A binder for this HPF/RaiA family ribosome-associated protein, from Gammaproteobacteria, faces a mixed chemical problem. The site spreads across strands and nearby loops and helices, where histidines and charged side chains mingle with nonpolar ones. Covering the greasy patches must not leave polar groups buried without partners.

Target sequence: MHIEINAADGVERSAALDDHIRERLERVERHHGNRLTQIIVHLKDTNARKGGVDKLCGMEARPTGLDPISVHAVDTDIYLAVRDASEKLDRAIEHRLGRQAAGQ

Starting binder, 84 residues: QRRRRRRRRYNRREARRLIRELRREYGGFVDELEDYVDDFFARNGDGDDDDDDDIDDAAQDQLDNIIEFELDIFEDYRRRRRRQ

Folding the sequences together gives this model.
């Protein structure tokens, strides 16, 4: 499974952030990795000067033979946004694949 | 220009229309955005009625930002799909 990380202006990439992203996606890979070709992570800071929740993390998964899945999370802390998005991604993949497996 | 879209405020009717349009091109890719939008308006009201429009400005800004964020993701996917 290939992981691509795209950070827009306003989000500083670091080795620590990259490691956190990869760690969170290890759980997704354990649960669903044989059904995914790629995950693309999208990071953005919408407006840090306003205060409040302004860090966006989007995660796009490419399941073999299915439409892509896109989830998102927002938080004041980019690390929490990544964590939450990865958890949403895991559930969204399970739901999409569960419906297909049922064949009904 | 295109960058001027920051002033888009999506009420429930507009957001659902956009999702219908997106689904025609992107199929199931929009499922999770649709779920988010439906949940947002279920919690916050429709955003287009007259009774003090109960949606908080910060919540509305977040909704608008998320929709625009996802639109960029869908457009990037469309460009890659055409190039592939």
């Amino acid at each position: 499974m290939h992981i691509e990380i795209n950070a827009a202006d306003g989000v500083e990439r670091s080795a620590a952030l990259d490691d956190h992203i990869r760690e969170r996606l290890e759980r997704v890979e354990r649960h669903h990795g044989n059904r995914l070709t790629q995950i693309i992570v999208h990071l953005k800071d919408t407006n840090a000067r306003k205060g409040g929740v302004d860090k966006l993390c989007g995660m796009e998964a490419r399941p073999t033979g299915l439409d892509p899945i896109s989830v998102h999370a927002v938080d004041t802390d980019i690390y929490l946004a990544v964590r939450d998005a990865s958890e949403k991604l895991d559930r969204a993949i399970e739901h999409r694949l569960g419906r297909q497996a049922a064949g009904q | 220009q295109r960058r001027r879209r920051r002033r888009r405020r999506y009420n429930r009717r507009e957001a659902r229309r956009l999702i219908r349009e997106l689904r025609r091109e992107y199929g199931g890719f929009v499922d999770e955005l649709e779920d988010y939008v439906d949940d947002f308006f279920a919690r916050n009201g429709d955003g287009d009625d007259d009774d003090d429009d109960d949606i908080d400005d910060a919540a509305q800004d977040q909704l608008d930002n998320i929709i625009e964020f996802e639109l960029d993701i869908f457009e990037d996917y469309r460009r890659r799909r055409r190039r592939q």

All structures and binding effects here are computed, not measured, and may be mistaken. The binder meets the target through its second and third helices. Each mutant is compared with the reference, the best design so far, and every substitution is in the binder. Since substitutions come in groups, the explanations are inferences.

## Mutant 1

What do Glu32 to Ala, Phe69 to Ser and Tyr77 to Pro do? Glu32 pairs with target Arg96, Phe69 lies against target His42, Lys44 and Leu56 through Gly58, and Tyr77 rests on target Arg62 and Pro68.

Result: The complex is predicted to be greatly destabilized, and no reliable pose emerges. Losing a salt bridge and two rings probably removes much of the grip, while proline may disrupt helix 3.

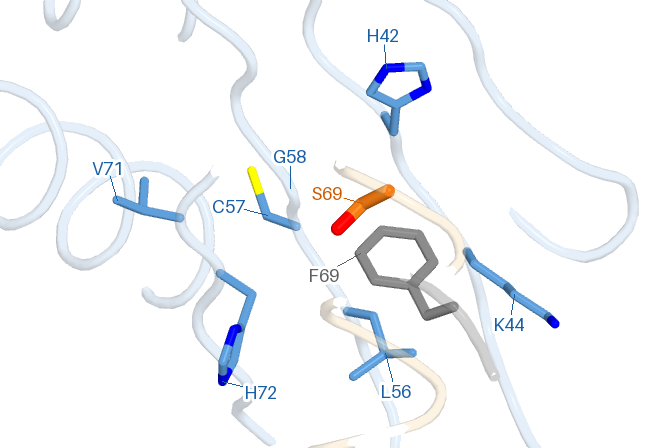
Phe69 to Ser, overlaid on the reference pose near target His42, Lys44 and Leu56, with the old side chain gray, the new orange and target residues blue. Each close-up shows one of several predicted models, with close polar atoms joined by dashes; the text follows the consensus of the predictions, so the two can differ.

## Mutant 2

How do Glu70 to Arg, Ile73 to Leu and Tyr77 to Lys fare? Glu70 hydrogen-bonds to target Ser70 and His72, Ile73 touches target His42, and Tyr77 covers target Arg62 and Pro68.

Result: Predicted binding weakens sharply. Arg70 and Leu73 keep the same partners. Lys77 pairs with target Glu60 but sits near target Arg62, which may repel it, and binder Asp31 loses its salt bridge to target Arg96.

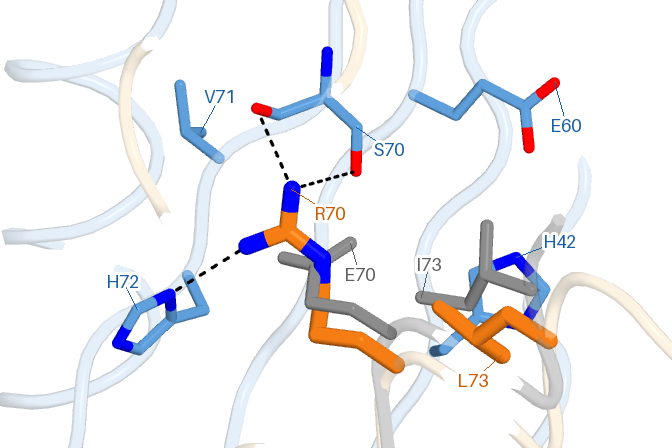
Glu70 to Arg and Ile73 to Leu, with target His42, Ser70 and His72.

## Mutant 3

What follows from Ile66 to Val, Phe69 to Leu and Ile73 to Asn? These line helix 3, meeting target His72 and Val74, the His42 to Leu56 patch, and His42, respectively.

Result: By the model, this mutant is far less likely to bind. Its placement is uncertain. Smaller or more polar side chains plausibly leave the strands poorly covered.

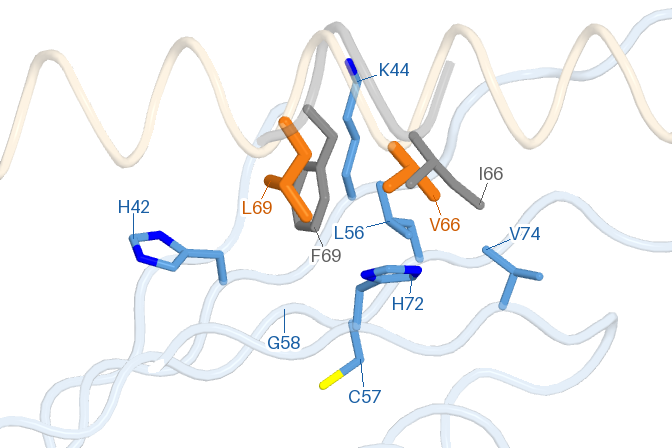
Phe69 to Leu and Ile66 to Val, with target His42, Leu56, His72 and Val74.

## Mutant 4

What about Tyr26 to Arg, Asn65 to His, Ile66 to Asn and Ile73 to Tyr? In order, the old residues graze target Asp67 and contact target Thr46, His72 with Val74, and His42.

Result: The substitutions are predicted to destabilize the complex severely, leaving no dependable pose. Asn66 gives up nonpolar surface, and Tyr73 may be too bulky.

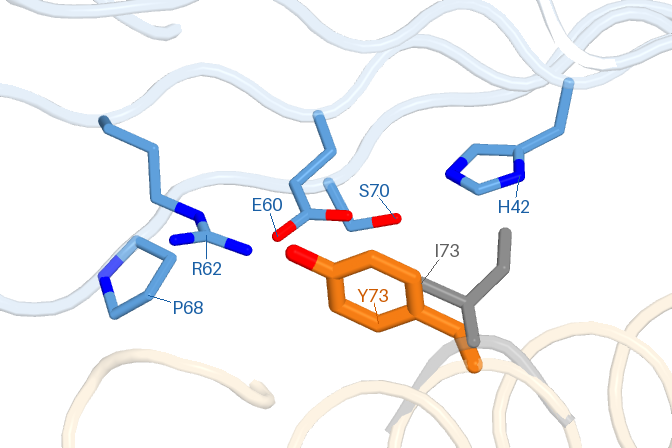
Ile73 to Tyr, overlaid on the reference pose near target His42, Glu60 and Ser70.

## Mutant 5

How does the binder respond to Glu14 to Gln, Glu32 to Asp and Arg80 to Gln? Glu14 has no lasting contact. Glu32 touches target Ile69, Val71 and Ala92 and pairs with target Arg96. Arg80 pairs with target Glu4 but lies near the like-charged target Arg62.

Result: Binding is predicted to strengthen, and this mutant becomes the reference. Asp32 hydrogen-bonds to target His72, Gln80 to target Arg62, and binder Phe29's backbone to target Ser70. The shorter acid may let helix 2 settle against the strand, while Gln80 removes a repulsion.

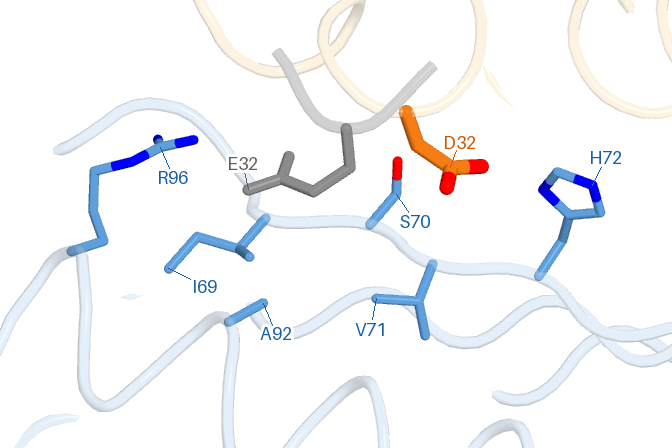
Glu32 to Asp, with target Val71, His72 and Arg96.

## Mutant 6

What happens with Arg2 to His, Phe29 to Pro, Glu70 to Ser and Tyr77 to Arg? Arg2 has no steady partner. Phe29 touches target Glu60, Pro68 and Ser70, Glu70 bonds to target His72, and Tyr77 meets target Arg62 and Pro68.

Result: The model makes binding much less likely and cannot place the binder reliably. Both rings over target Pro68 are gone, and Arg77 could repel target Arg62.

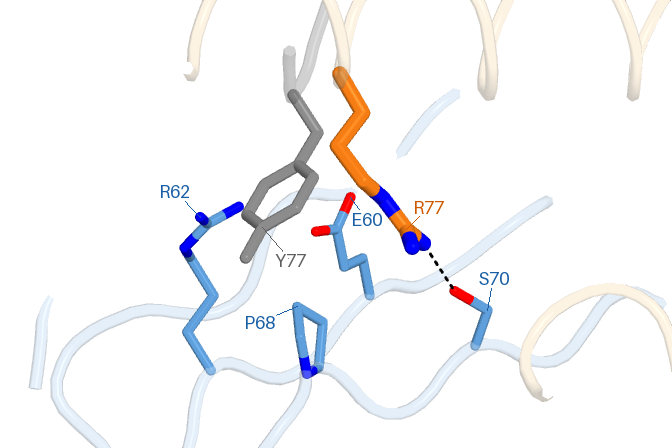
Tyr77 to Arg, with target Glu60, Arg62 and Pro68.

## Mutant 7

What is the effect of Gly28 to Leu, Ile66 to Val and Gln80 to Asn? Gly28's backbone bonds to target Asp67, Ile66 touches target Leu56 and His72, and Gln80 bonds to target Arg62.

Result: A large weakening of binding is predicted. Leu28 leans on target Arg96, whose salt bridge to binder Asp31 disappears, suggesting crowding. Val66 no longer reaches target Leu56, and Asn80 only brushes target Arg62.

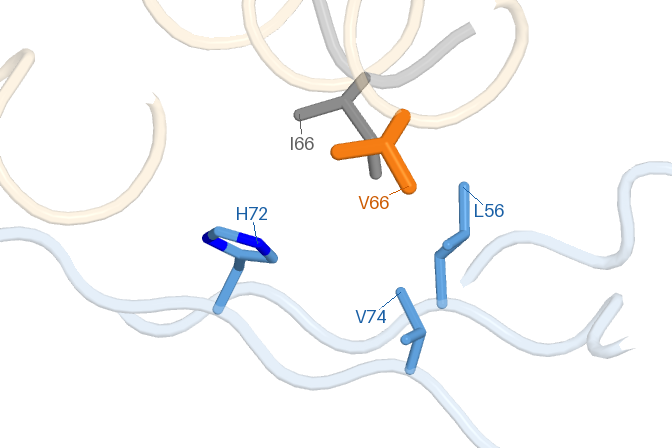
Ile66 to Val, with target Leu56, His72 and Val74.

## Mutant 8

Where do Asp32 to Ser, Gln62 to Glu and Glu68 to Asp lead? Asp32 touches target Ser70 and Val71 and bonds to target His72. Gln62 grazes target Val74, and Glu68 has no steady partner.

Result: The complex is predicted to be less stable. Ser32 scarcely reaches the strand, and Glu62 and Asp68 make no lasting contact. The lost bond to target His72 is a likely cause.

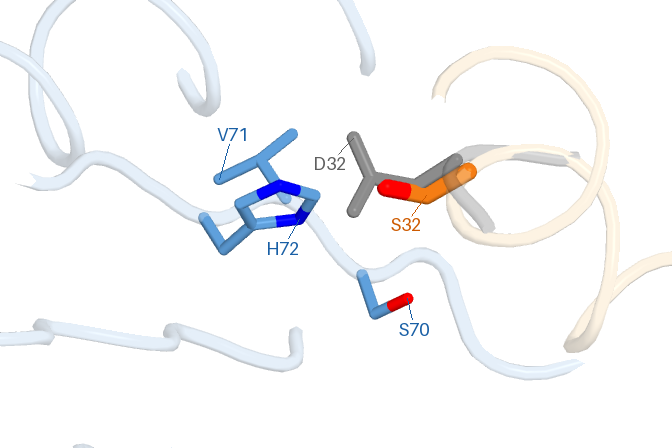
Asp32 to Ser, with target Ser70, Val71 and His72.

## Mutant 9

What comes of Phe29 to Tyr, Asp32 to Tyr and Asn65 to Ile? Phe29 lies on target Glu60, Pro68 and Ser70, Asp32 bonds to target His72, and Asn65 touches target Thr46.

Result: This mutant is far less likely to bind, by the model. Yet Tyr29 hydrogen-bonds to target Glu60, Tyr32 bonds to target Lys88 and the His72 backbone, and Ile65 still meets target Thr46. These contacts do not explain the drop.

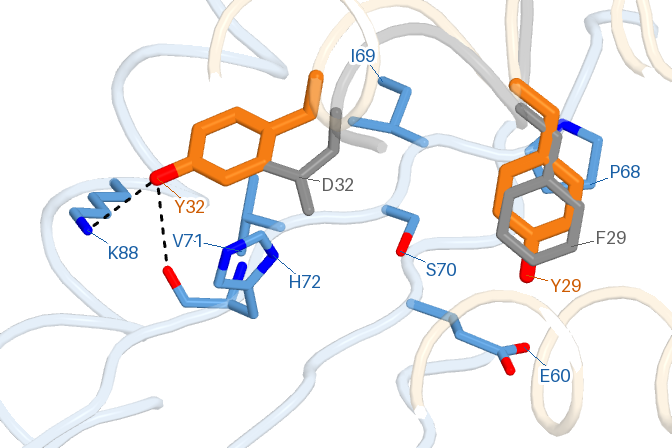
Phe29 to Tyr and Asp32 to Tyr, with target Glu60, His72 and Lys88.

## Mutant 10

How do Asp32 to Glu, Tyr36 to Asp and Tyr77 to Trp play out? Asp32 and Tyr36 both engage target His72, while Tyr77 rests on target Arg62 and Pro68.

Result: Predicted stability falls steeply, with no trustworthy pose. The starting design accommodates Glu32, so suspicion falls more on the lost ring at 36 or the larger one at 77.

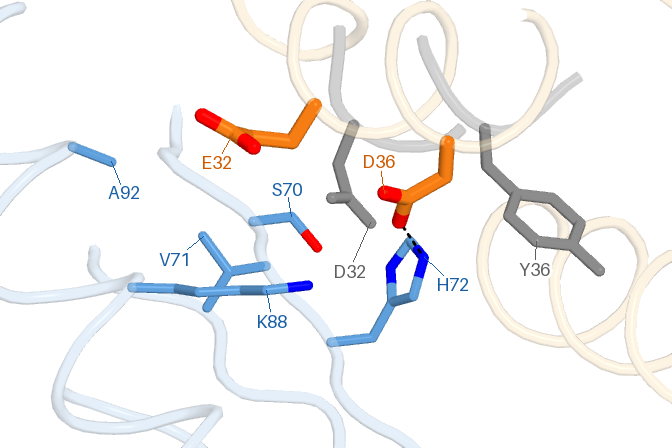
Asp32 to Glu and Tyr36 to Asp, with target Val71, His72 and Lys88.

## Mutant 11

What do Phe29 to Met, Asp64 to Phe and Asn65 to Asp bring? Phe29 covers target Glu60, Pro68 and Ser70, Asp64 has no steady contact, and Asn65 touches target Thr46.

Result: They are predicted to stabilize the complex, and all three enter the reference. Met29 and Asp65 touch the same residues as before, and Phe64 stays unengaged. Binder Asp32 gains a salt bridge to target Lys88 and a bond to the target His72 backbone, perhaps because flexible methionine lets helix 2 adjust.

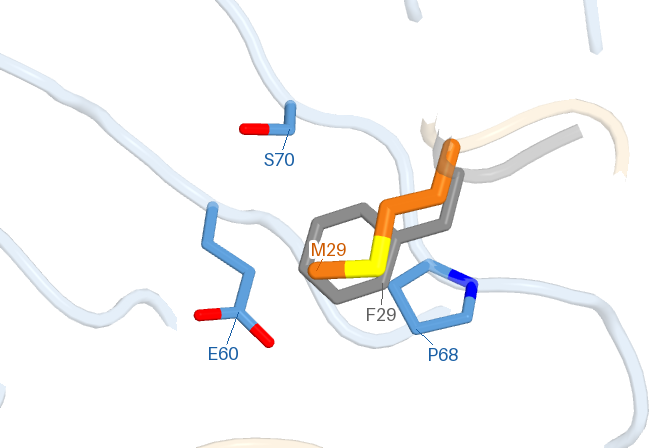
Phe29 to Met, with target Glu60, Pro68 and Ser70.

## Mutant 12

What about Tyr26 to Gln, Asp65 to Ile, Ile73 to Val and Tyr77 to Gly? In order, the old residues graze target Asp67 and touch target Thr46, His42, and Arg62 with Pro68.

Result: Binding is predicted to weaken greatly. The binder shifts: Val73 moves to target Glu60 and Ser70, Gly77 hardly touches anything, and binder Phe69 loses target Lys44 and Cys57. Helix 3 seems to slip without its larger side chains.

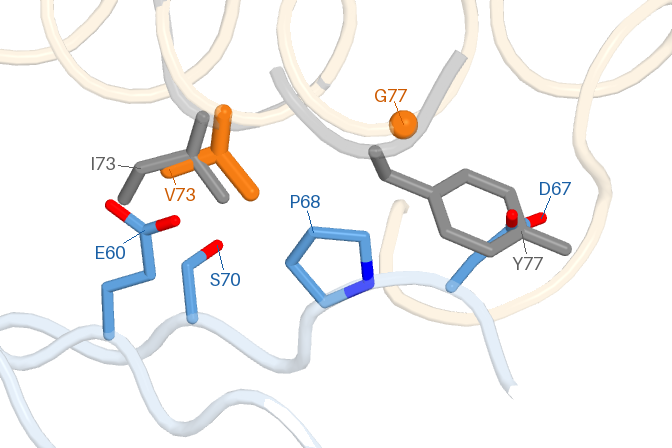
Ile73 to Val and Tyr77 to Gly, with the reference overlaid on the new pose near target Glu60, Pro68 and Ser70.

## Mutant 13

How do Arg2 to Lys, Arg4 to Tyr and Ile66 to Gly compare? Neither arginine holds the target, whereas Ile66 sits on target His72 and Val74.

Result: The model rates binding as less likely. Lys2 and Tyr4 remain unengaged, Gly66 makes only glancing contact, and the pose moves. Glycine is the probable cause, since it removes packing and tends to loosen helices.

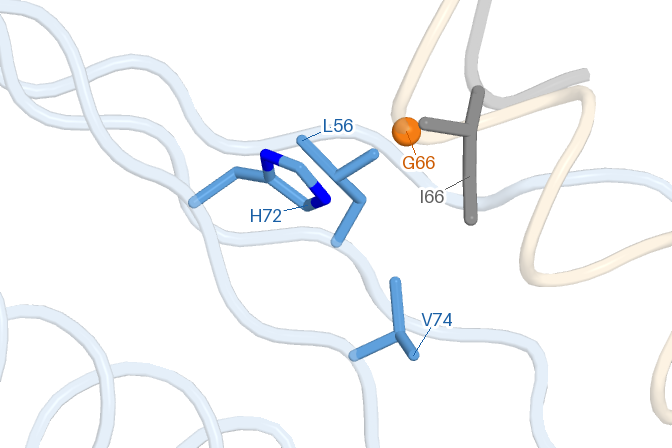
Ile66 to Gly, with target Leu56, His72 and Val74.

## Mutant 14

What follows Tyr26 to Phe, Asp65 to Gly and Ile73 to Phe? Tyr26 skims target Asp67, Asp65 touches target Thr46, and Ile73 meets target His42.

Result: Strong destabilization is predicted, and the pose is unresolved. A ring may fit poorly at 73, and glycine may soften helix 3.

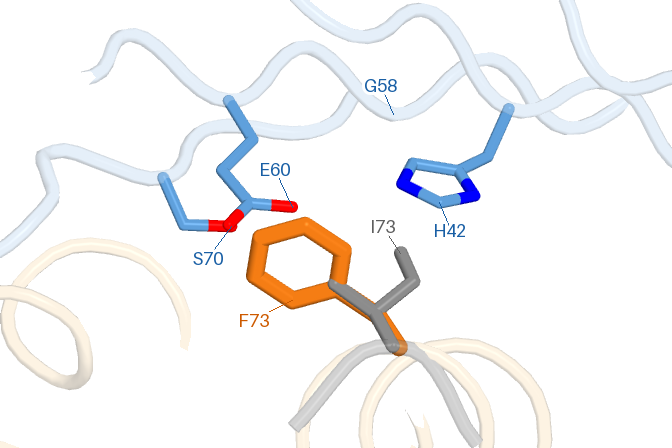
Ile73 to Phe, overlaid on the reference pose near target His42, Gly58 and Glu60.

## Mutant 15

What is the effect of Met29 to Gln, Asp65 to Lys, Ile66 to Thr and Tyr77 to Leu? Met29 and Tyr77 share target Pro68, Asp65 touches target Thr46, and Ile66 covers target His72 and Val74.

Result: Binding becomes far less likely in the model, which finds no convincing arrangement. Polar side chains at 29 and 66 probably make poor substitutes for nonpolar packing.

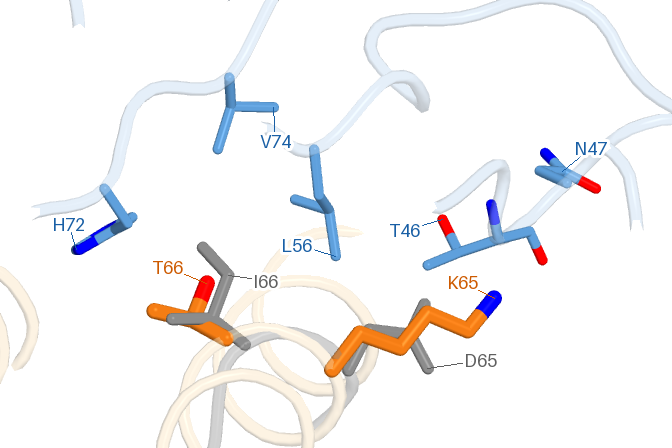
Asp65 to Lys and Ile66 to Thr, overlaid on the reference pose near target Thr46, His72 and Val74.

## Mutant 16

What happens with Ile66 to Val, Phe69 to Tyr and Glu70 to Thr? Ile66 touches target His72 and Val74, Phe69 spans the patch around target His42 and Leu56, and Glu70 bonds to target His72.

Result: The combination is predicted to weaken binding. The pose shifts, Val66 loses target Val74, Tyr69 loses target Lys44 and Cys57, and Thr70 finds no partner. Threonine seems too short, and the added hydroxyl at 69 may not fit.

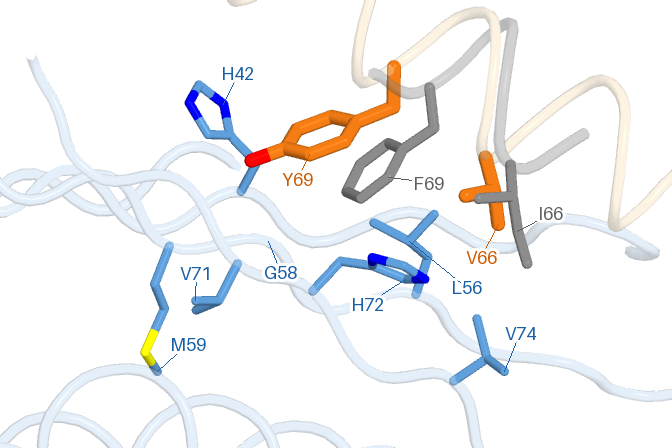
Phe69 to Tyr and Ile66 to Val, with target His42, Leu56, His72 and Val74.

## Mutant 17

How do Gln62 to Glu, Glu68 to Asp, Glu70 to Gln and Gln80 to Arg fare? Gln62 grazes target Val53 and Val74, and Glu68 has no steady partner. Glu70 bonds to target His72, and Gln80 to target Arg62.

Result: The complex is predicted to gain stability, making this mutant the reference. Glu62 is unengaged, but Asp68 pairs with target Lys44, Gln70 bonds to target Ser70 and His72, and Arg80 touches target Ile40 and pairs with target Glu60. These links may secure helix 3. Context appears to matter, since Asp68 lacks a partner in mutant 8.

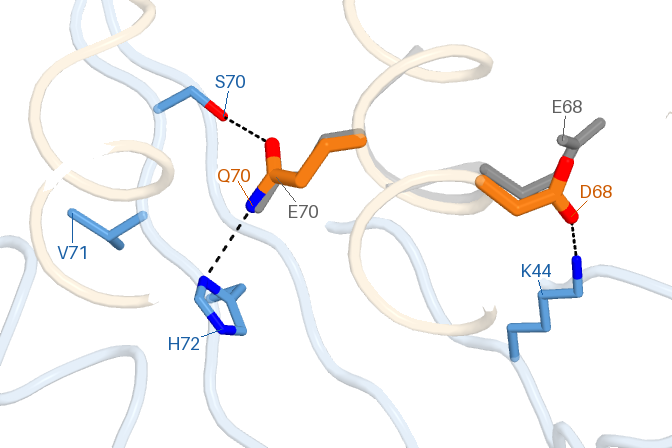
Glu70 to Gln and Glu68 to Asp, with target Lys44, Ser70 and His72.

## Mutant 18

What do Ala42 to Glu, Asp61 to Ala and Asp76 to Asn do? Ala42 and Asp61 have no lasting contacts, and Asp76 skims target Asn6 and His42.

Result: Predicted binding is essentially unchanged, so the reference stands. Ala61 touches target Gly51, and binder Asp65 bonds to the target Val53 backbone, but these peripheral additions apparently count for little.

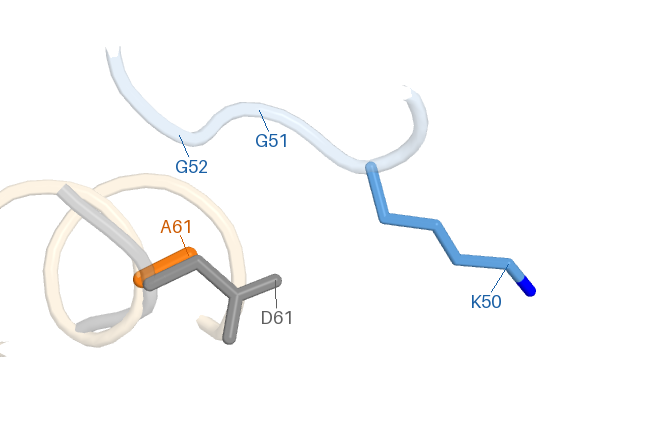
Asp61 to Ala, with target Lys50, Gly51 and Gly52.

## What this target wants

The best design is mutant 17, which also carries substitutions from mutants 5 and 11. By the model, it is far more likely to bind than the start.

Final sequence: QRRRRRRRRYNRRQARRLIRELRREYGGMVDDLEDYVDDFFARNGDGDDDDDDDIDDAAQDELFDIIDFQLDIFEDYRRRRRRQ

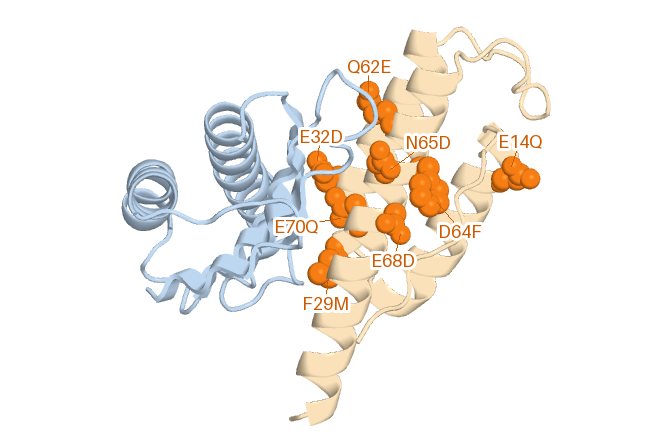
The whole final complex, with the target pale blue, the binder pale orange and side chains that differ from the start as orange spheres.

The predictions favor keeping the packing face of binder helix 3: Ile66 on target His72, Phe69 across target His42, Lys44 and Leu56 through Gly58, Ile73 on target His42, and Tyr77 on target Pro68. Every mutant altering this face fares worse, although none changes a single position alone. On helix 2, they favor a tiny Gly28, a flexible nonpolar Met29 over target Pro68, and an aromatic Tyr36 against target His72.

Around this core, they favor polar side chains of suitable reach. Binder Asp31 pairs with target Arg96, Asp32 with target His72 and Lys88, Asp68 with target Lys44, Gln70 with target Ser70 and His72, and Arg80 with target Glu60.

They disfavor proline or glycine replacing helical contact residues, smaller or polar side chains at 66 and 69, rings at 73, and positive charge at 77 beside target Arg62. Extra contacts alone do not ensure stronger predicted binding.